# Tuning a minibinder against a heavy metal transport protein

The target is a heavy metal transport/detoxification protein from Pseudomonadota, or possibly one domain of it. The site lies mainly along a helical stretch near its C-terminus, where hydrophobic side chains sit among positively charged ones.

Target sequence: MQLTIDVENIKCGGCAGSIKKGLSEDPRVQSVEVDVAEGRVSVEAGEDIRAELVARLTKLGYPEKGSVEGMQALKAKAKSFVSCAVGRMGDDK

Starting binder: KQKAKRRRRRRRKRELLEEIRETIDELRDYYEKAKESGDEDEAEEVLETIEELEEAFAAIAAD

The two are predicted to dock like this:
Amino acid sequence: MQLTIDVENIKCGGCAGSIKKGLSEDPRVQSVEVDVAEGRVSVEAGEDIRAELVARLTKLGYPEKGSVEGMQALKAKAKSFVSCAVGRMGDDK
Amino acid sequence: KQKAKRRRRRRRKRELLEEIRETIDELRDYYEKAKESGDEDEAEEVLETIEELEEAFAAIAAD
């Protein structure tokens, strides 16, 4: 089944790589596609794990659009920059 | 040669560093508000977030 999550904070290809890796660790996830321009994560999964995927994305710094405000949005944005820095450092091309 | 590639990387880097600094400034405002409210747990979380961003800033700047 395909699960689609629109998220905040995706900025670059490094962010997409971090998302793919982070979500693929769940064995229920079959494939992950990330649309950087739209801020959209599409997951093919064997179960309805949308809530778990949203929680995982939020932990990575990419909360579902409109789900966080104020301080929580700033913390998520900060986490996304940390993820971007890691992806950028490891993927320097 | 490789100058154009380096110039694009530096521009992306500068823009990213500017966004990180702006985010740190916003977090410092939240830190002060949390301290004024006496919410020490929230203030500590905000401070840890600032520290993580400062480390990310330094890592990107060194790259």

The binder has 63 residues and two helices. Each variant mutates the template, meaning the best design so far. All structures and outcomes here are a model's predictions, not laboratory measurements.

## 1. What happens with R to E at position 12, V to L at position 46 and D to Q at position 63?

The variant ranks better and becomes the template. In helix 2, L46 keeps valine's contact with target M71 and also reaches K75. At the binder's tip, Q63 replaces a salt bridge to target R88 with a hydrogen bond and packing. Position 12, in helix 1, has no stable contact before or after. No mutation can take the credit alone.

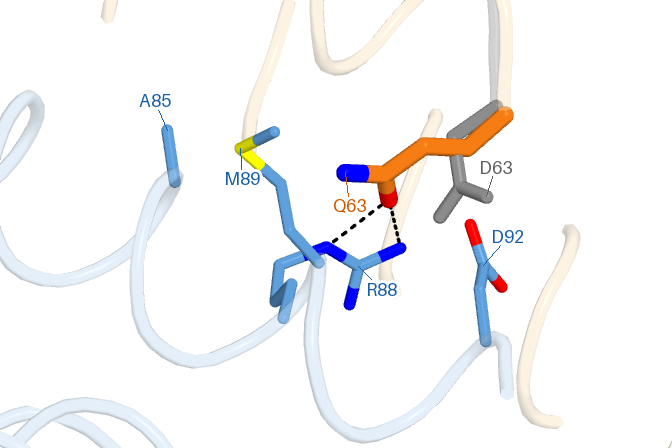
D to Q at position 63 near target A85, R88, M89 and D92, with the old side chain gray, the new one orange and target residues blue. Each close-up shows one of several predicted models, with close polar atoms joined by dashes; some don't hold up in repeat predictions, and the text doesn't count them.

## 2. What does R to Q at position 9 do?

Predicted binding is about the same, so the template stays. R9, in helix 1, only grazes target D92, and glutamine finds no lasting partner.

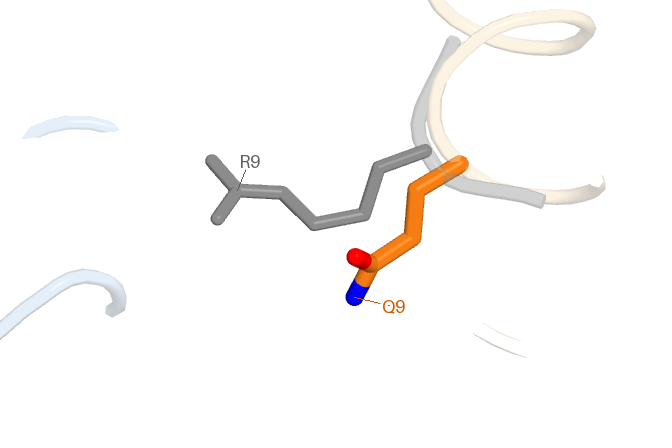
R to Q at position 9, with the old binder overlaid on the new pose and no target residue close enough to draw.

## 3. How about E to M at position 19, L to M at position 27 and L to K at position 53?

The predicted effect is negative. In helix 1, M19 keeps target F81 and adds K11, while M27 still meets target L74. In helix 2, K53 retains target A78 but loses F81. A charge beside that aromatic ring may be costly, though the mutations cannot be separated. None is kept.

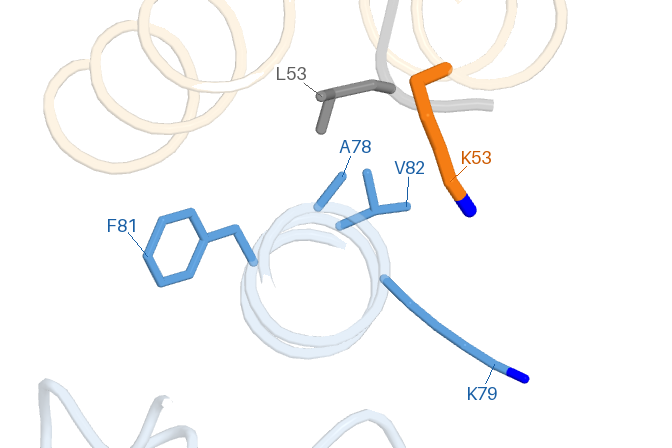
L to K at position 53, beside target A78, K79, F81 and V82.

## 4. Does R to K at position 9 matter?

The ranking is essentially unchanged, and R9 stays. Lysine preserves the positive charge and gives up only a glancing contact with target D92.

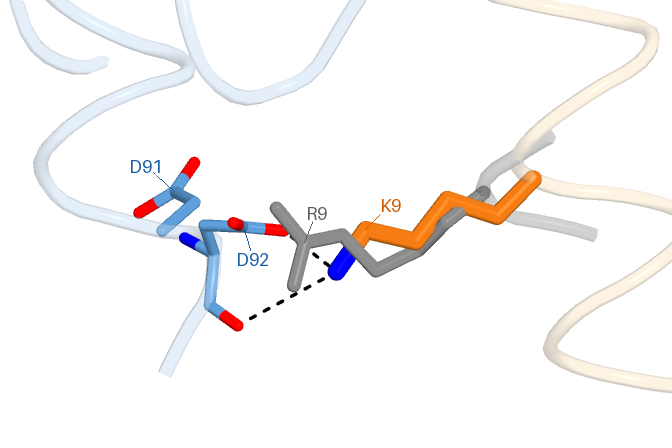
R to K at position 9, near target D91 and D92.

## 5. What comes of E to D at position 45?

The predicted effect is neutral, so E45 remains. The shorter acid in helix 2 stops packing against target K75 but keeps the salt bridge, which may be the part that counts.

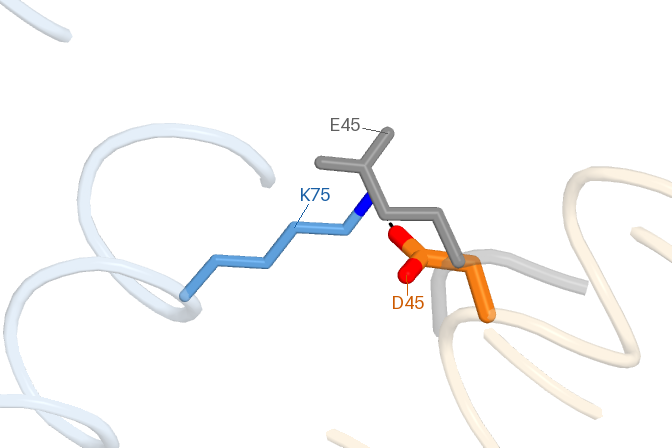
E to D at position 45, beside target K75.

## 6. What about L to V at position 46?

Predicted binding is stronger, making this the template. The restored valine touches target M71 but not K75, and binder E42 loses both. Elsewhere, binder R9 gains a salt bridge to target D91, and binder E12 gains one to target R88. The first variant's gain therefore seems to come from E12, Q63 or both.

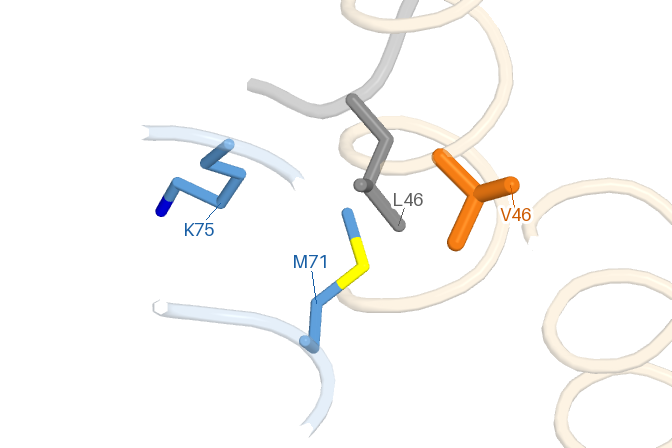
L to V at position 46, beside target M71 and K75.

## 7. How does V to F at position 46 fare?

It ranks worse, and valine stays. The ring still meets only target M71, while binder L16 loses target K11 and R88. With both leucine and phenylalanine trailing valine, extra bulk here may shift how the binder sits.

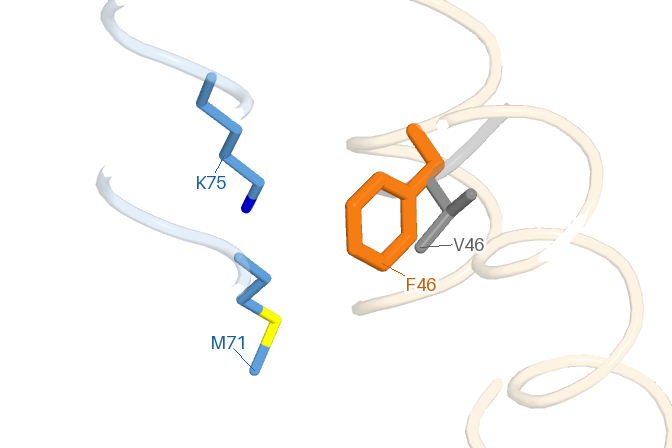
V to F at position 46, beside target M71 and K75.

## 8. What follows from L to D at position 16?

The variant is predicted to bind far more weakly and is dropped. L16, in helix 1, nestles against target K11, F81, C84 and R88. Aspartate offers only a salt bridge to that arginine, apparently a poor trade for broad nonpolar packing.

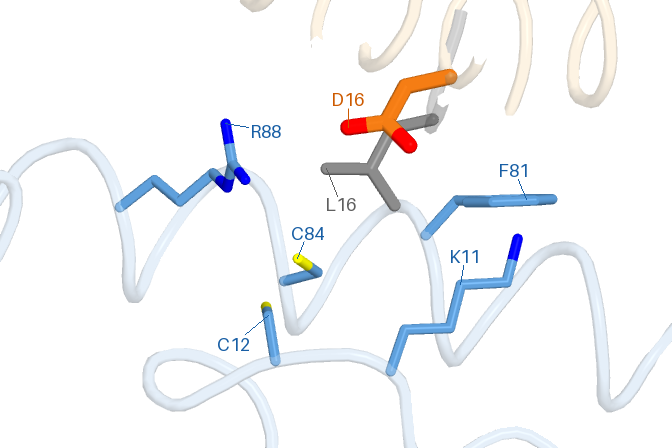
L to D at position 16, among target K11, C12, F81, C84 and R88.

## 9. What about L to I at position 16, E to I at position 42 and I to L at position 60?

This combination is far less likely to bind, by the model, and is set aside. In the template, L16 covers the patch around target C84, binder I60 meets target A85, and binder E42 has no stable partner. The variant cannot be placed reliably, so its contacts offer no explanation.

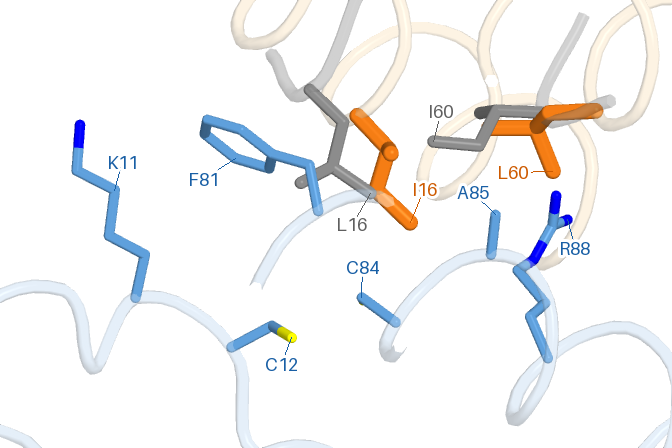
L to I at position 16 and I to L at position 60, with target K11, C12, F81, C84, A85 and R88.

## 10. What does R to W at position 9 do?

The predicted effect is strongly negative, so R9 stays. In this template, arginine forms salt bridges with target D91 and D92, whereas tryptophan just rests against target R88. Glutamine and lysine may have been tolerated because their template lacked those bridges, though tryptophan's bulk could also matter.

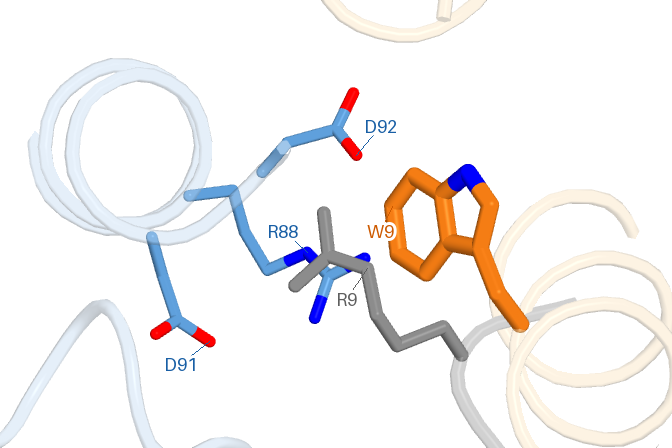
R to W at position 9, near target R88, D91 and D92.

## 11. How does E to A at position 12 fare?

Predicted binding is weaker, and E12 is retained. Glutamate touches target C12 and pairs with R88, while alanine holds neither. An acid probably helps offset the positive charge where binder R9 approaches target R88.

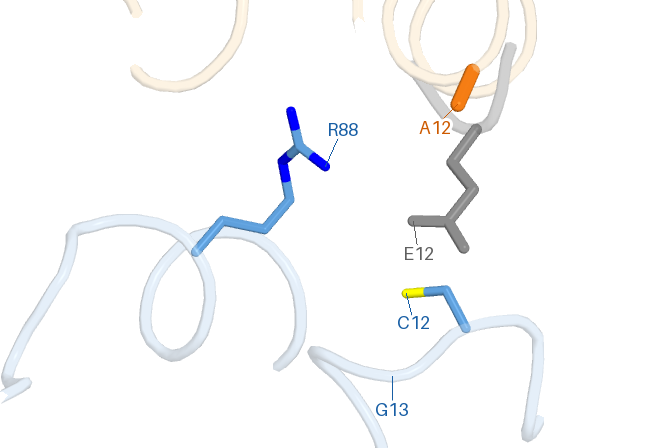
E to A at position 12, near target C12, G13 and R88.

## 12. What happens with I to L at position 60 alone?

It ranks far worse and is discarded. Both side chains, late in helix 2, touch target A85, so the local contact does not explain the drop. Distant contacts with target K11, M71 and D91 are lost, suggesting that the different branching shifts the binder. This mutation could account for much of variant 9's decline.

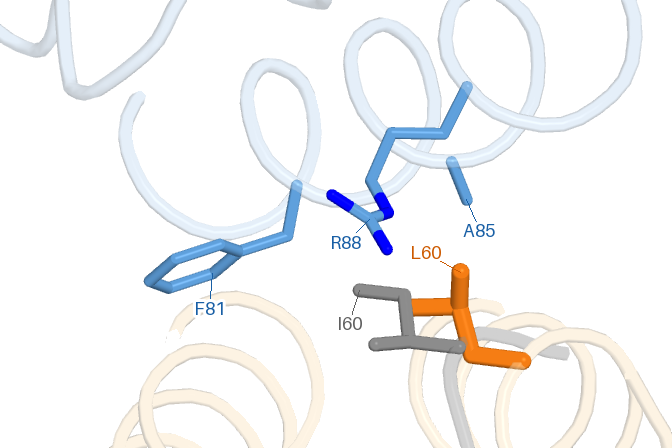
I to L at position 60, beside target F81, A85 and R88.

## 13. Does K to M at position 13 matter?

Predicted binding is much weaker, so lysine stays. K13, in helix 1, only brushes target R88, and methionine makes no lasting contact. However, the salt bridges from binder R9 to target D91 and binder E12 to target R88 disappear, so lysine may support them indirectly.

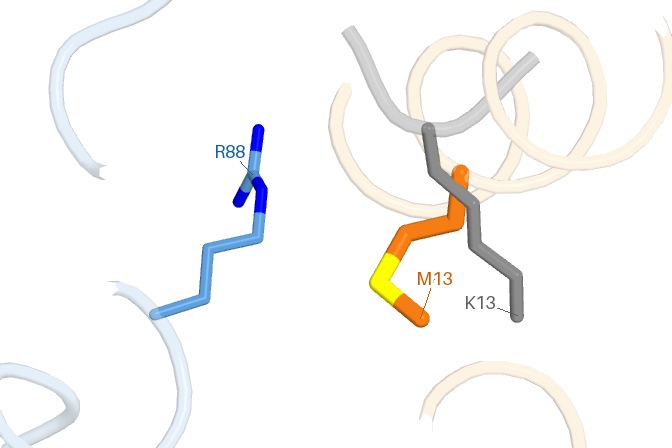
K to M at position 13, near target R88.

## 14. What comes of K to N at position 1, L to M at position 16 and L to Y at position 27?

The variant ranks far worse and is not kept. Position 1 stays off the interface. M16 retains target C84 and R88 and adds C12, but loses K11 and F81. Binder Y27 still packs against target L74 and hydrogen-bonds to its backbone, but loses M71. Either leucine replacement could be disrupting the hydrophobic fit.

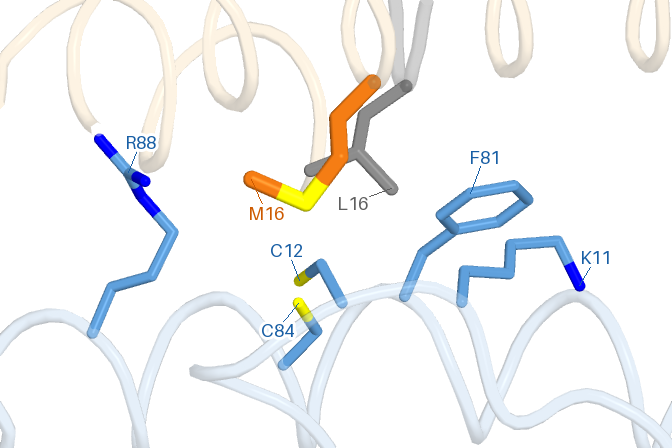
L to M at position 16, among target K11, C12, F81, C84 and R88.

## 15. What does L to A at position 53 do?

This variant is predicted to bind more tightly and becomes the template. Leucine lies against target A78 and F81, while alanine scarcely reaches A78. Meanwhile, binder E19 gains salt bridges to target K11 and K77, and binder T23 picks up target F81 as binder L16 loses it. A smaller side chain may let helix 1 settle more favorably, which the long, charged lysine of variant 3 might not allow.

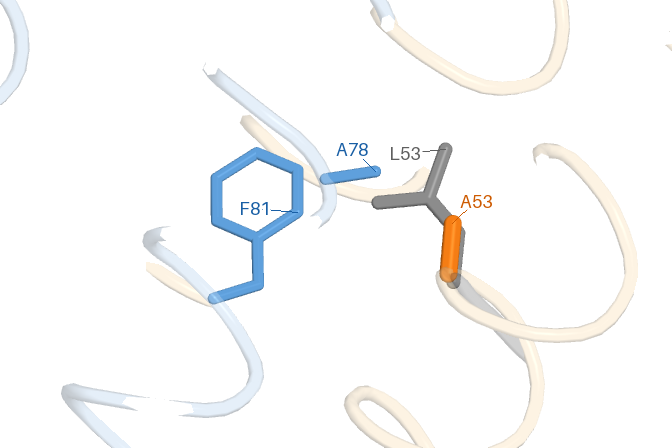
L to A at position 53, beside target A78 and F81.

## 16. How about E to N at position 52?

The predicted effect is negative, and E52 stays. This helix 2 glutamate lies along target K79 and V82, whereas asparagine only skims V82. Both length and negative charge plausibly suit the target's lysine.

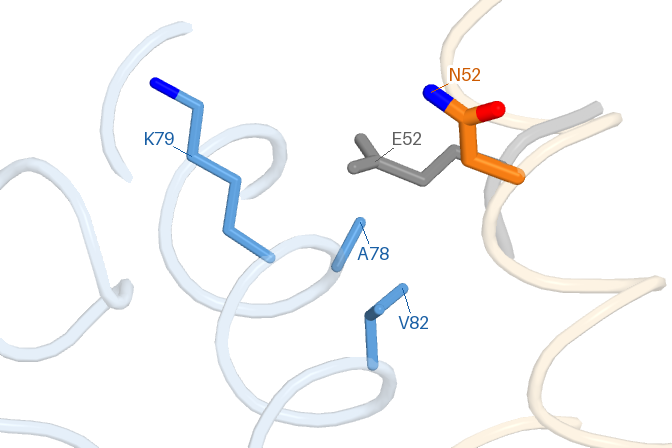
E to N at position 52, near target A78, K79 and V82.

## What this target wants

The best design is variant 15, which ranks far better than the start and has a confidently predicted interface. It carries R to E at position 12, L to A at position 53 and D to Q at position 63.

Final sequence: KQKAKRRRRRREKRELLEEIRETIDELRDYYEKAKESGDEDEAEEVLETIEEAEEAFAAIAAQ

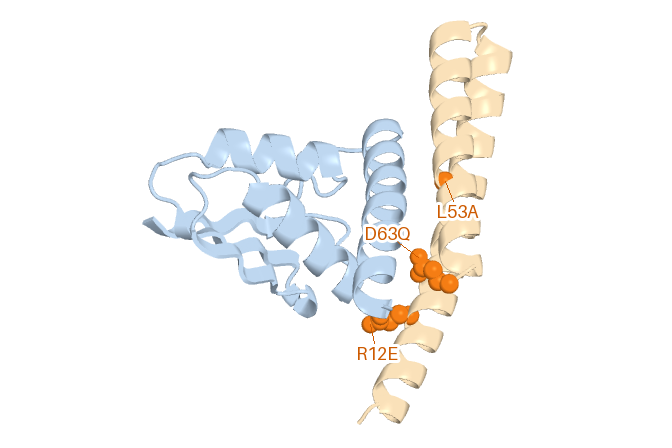
The final complex, with the target pale blue, the binder pale orange and side chains that differ from the start as orange spheres.

The predictions favor a closely fitted hydrophobic face. Binder L27, Y30 and V46 cover the patch at target M71 and L74, while binder I20, T23 and A56 surround target F81. They also favor leucine at position 16 against target K11 and C84, isoleucine at 60 against target A85, and a small alanine at 53.

Around that face, the model prefers complementary polar residues: arginine at 9 for target D91 and D92, glutamate at 19 for K11 and K77, either acid at 45 for K75, and glutamate at 52 beside K79. Binder E12 and K13 appear worth keeping, and Q63 hydrogen-bonds to target A85 and R88.

The predictions argue against extra bulk at binder position 46, aspartate at 16, tryptophan at 9, methionine at 13, shorter neutral residues at 12 and 52, and even the seemingly mild switch to leucine at 60.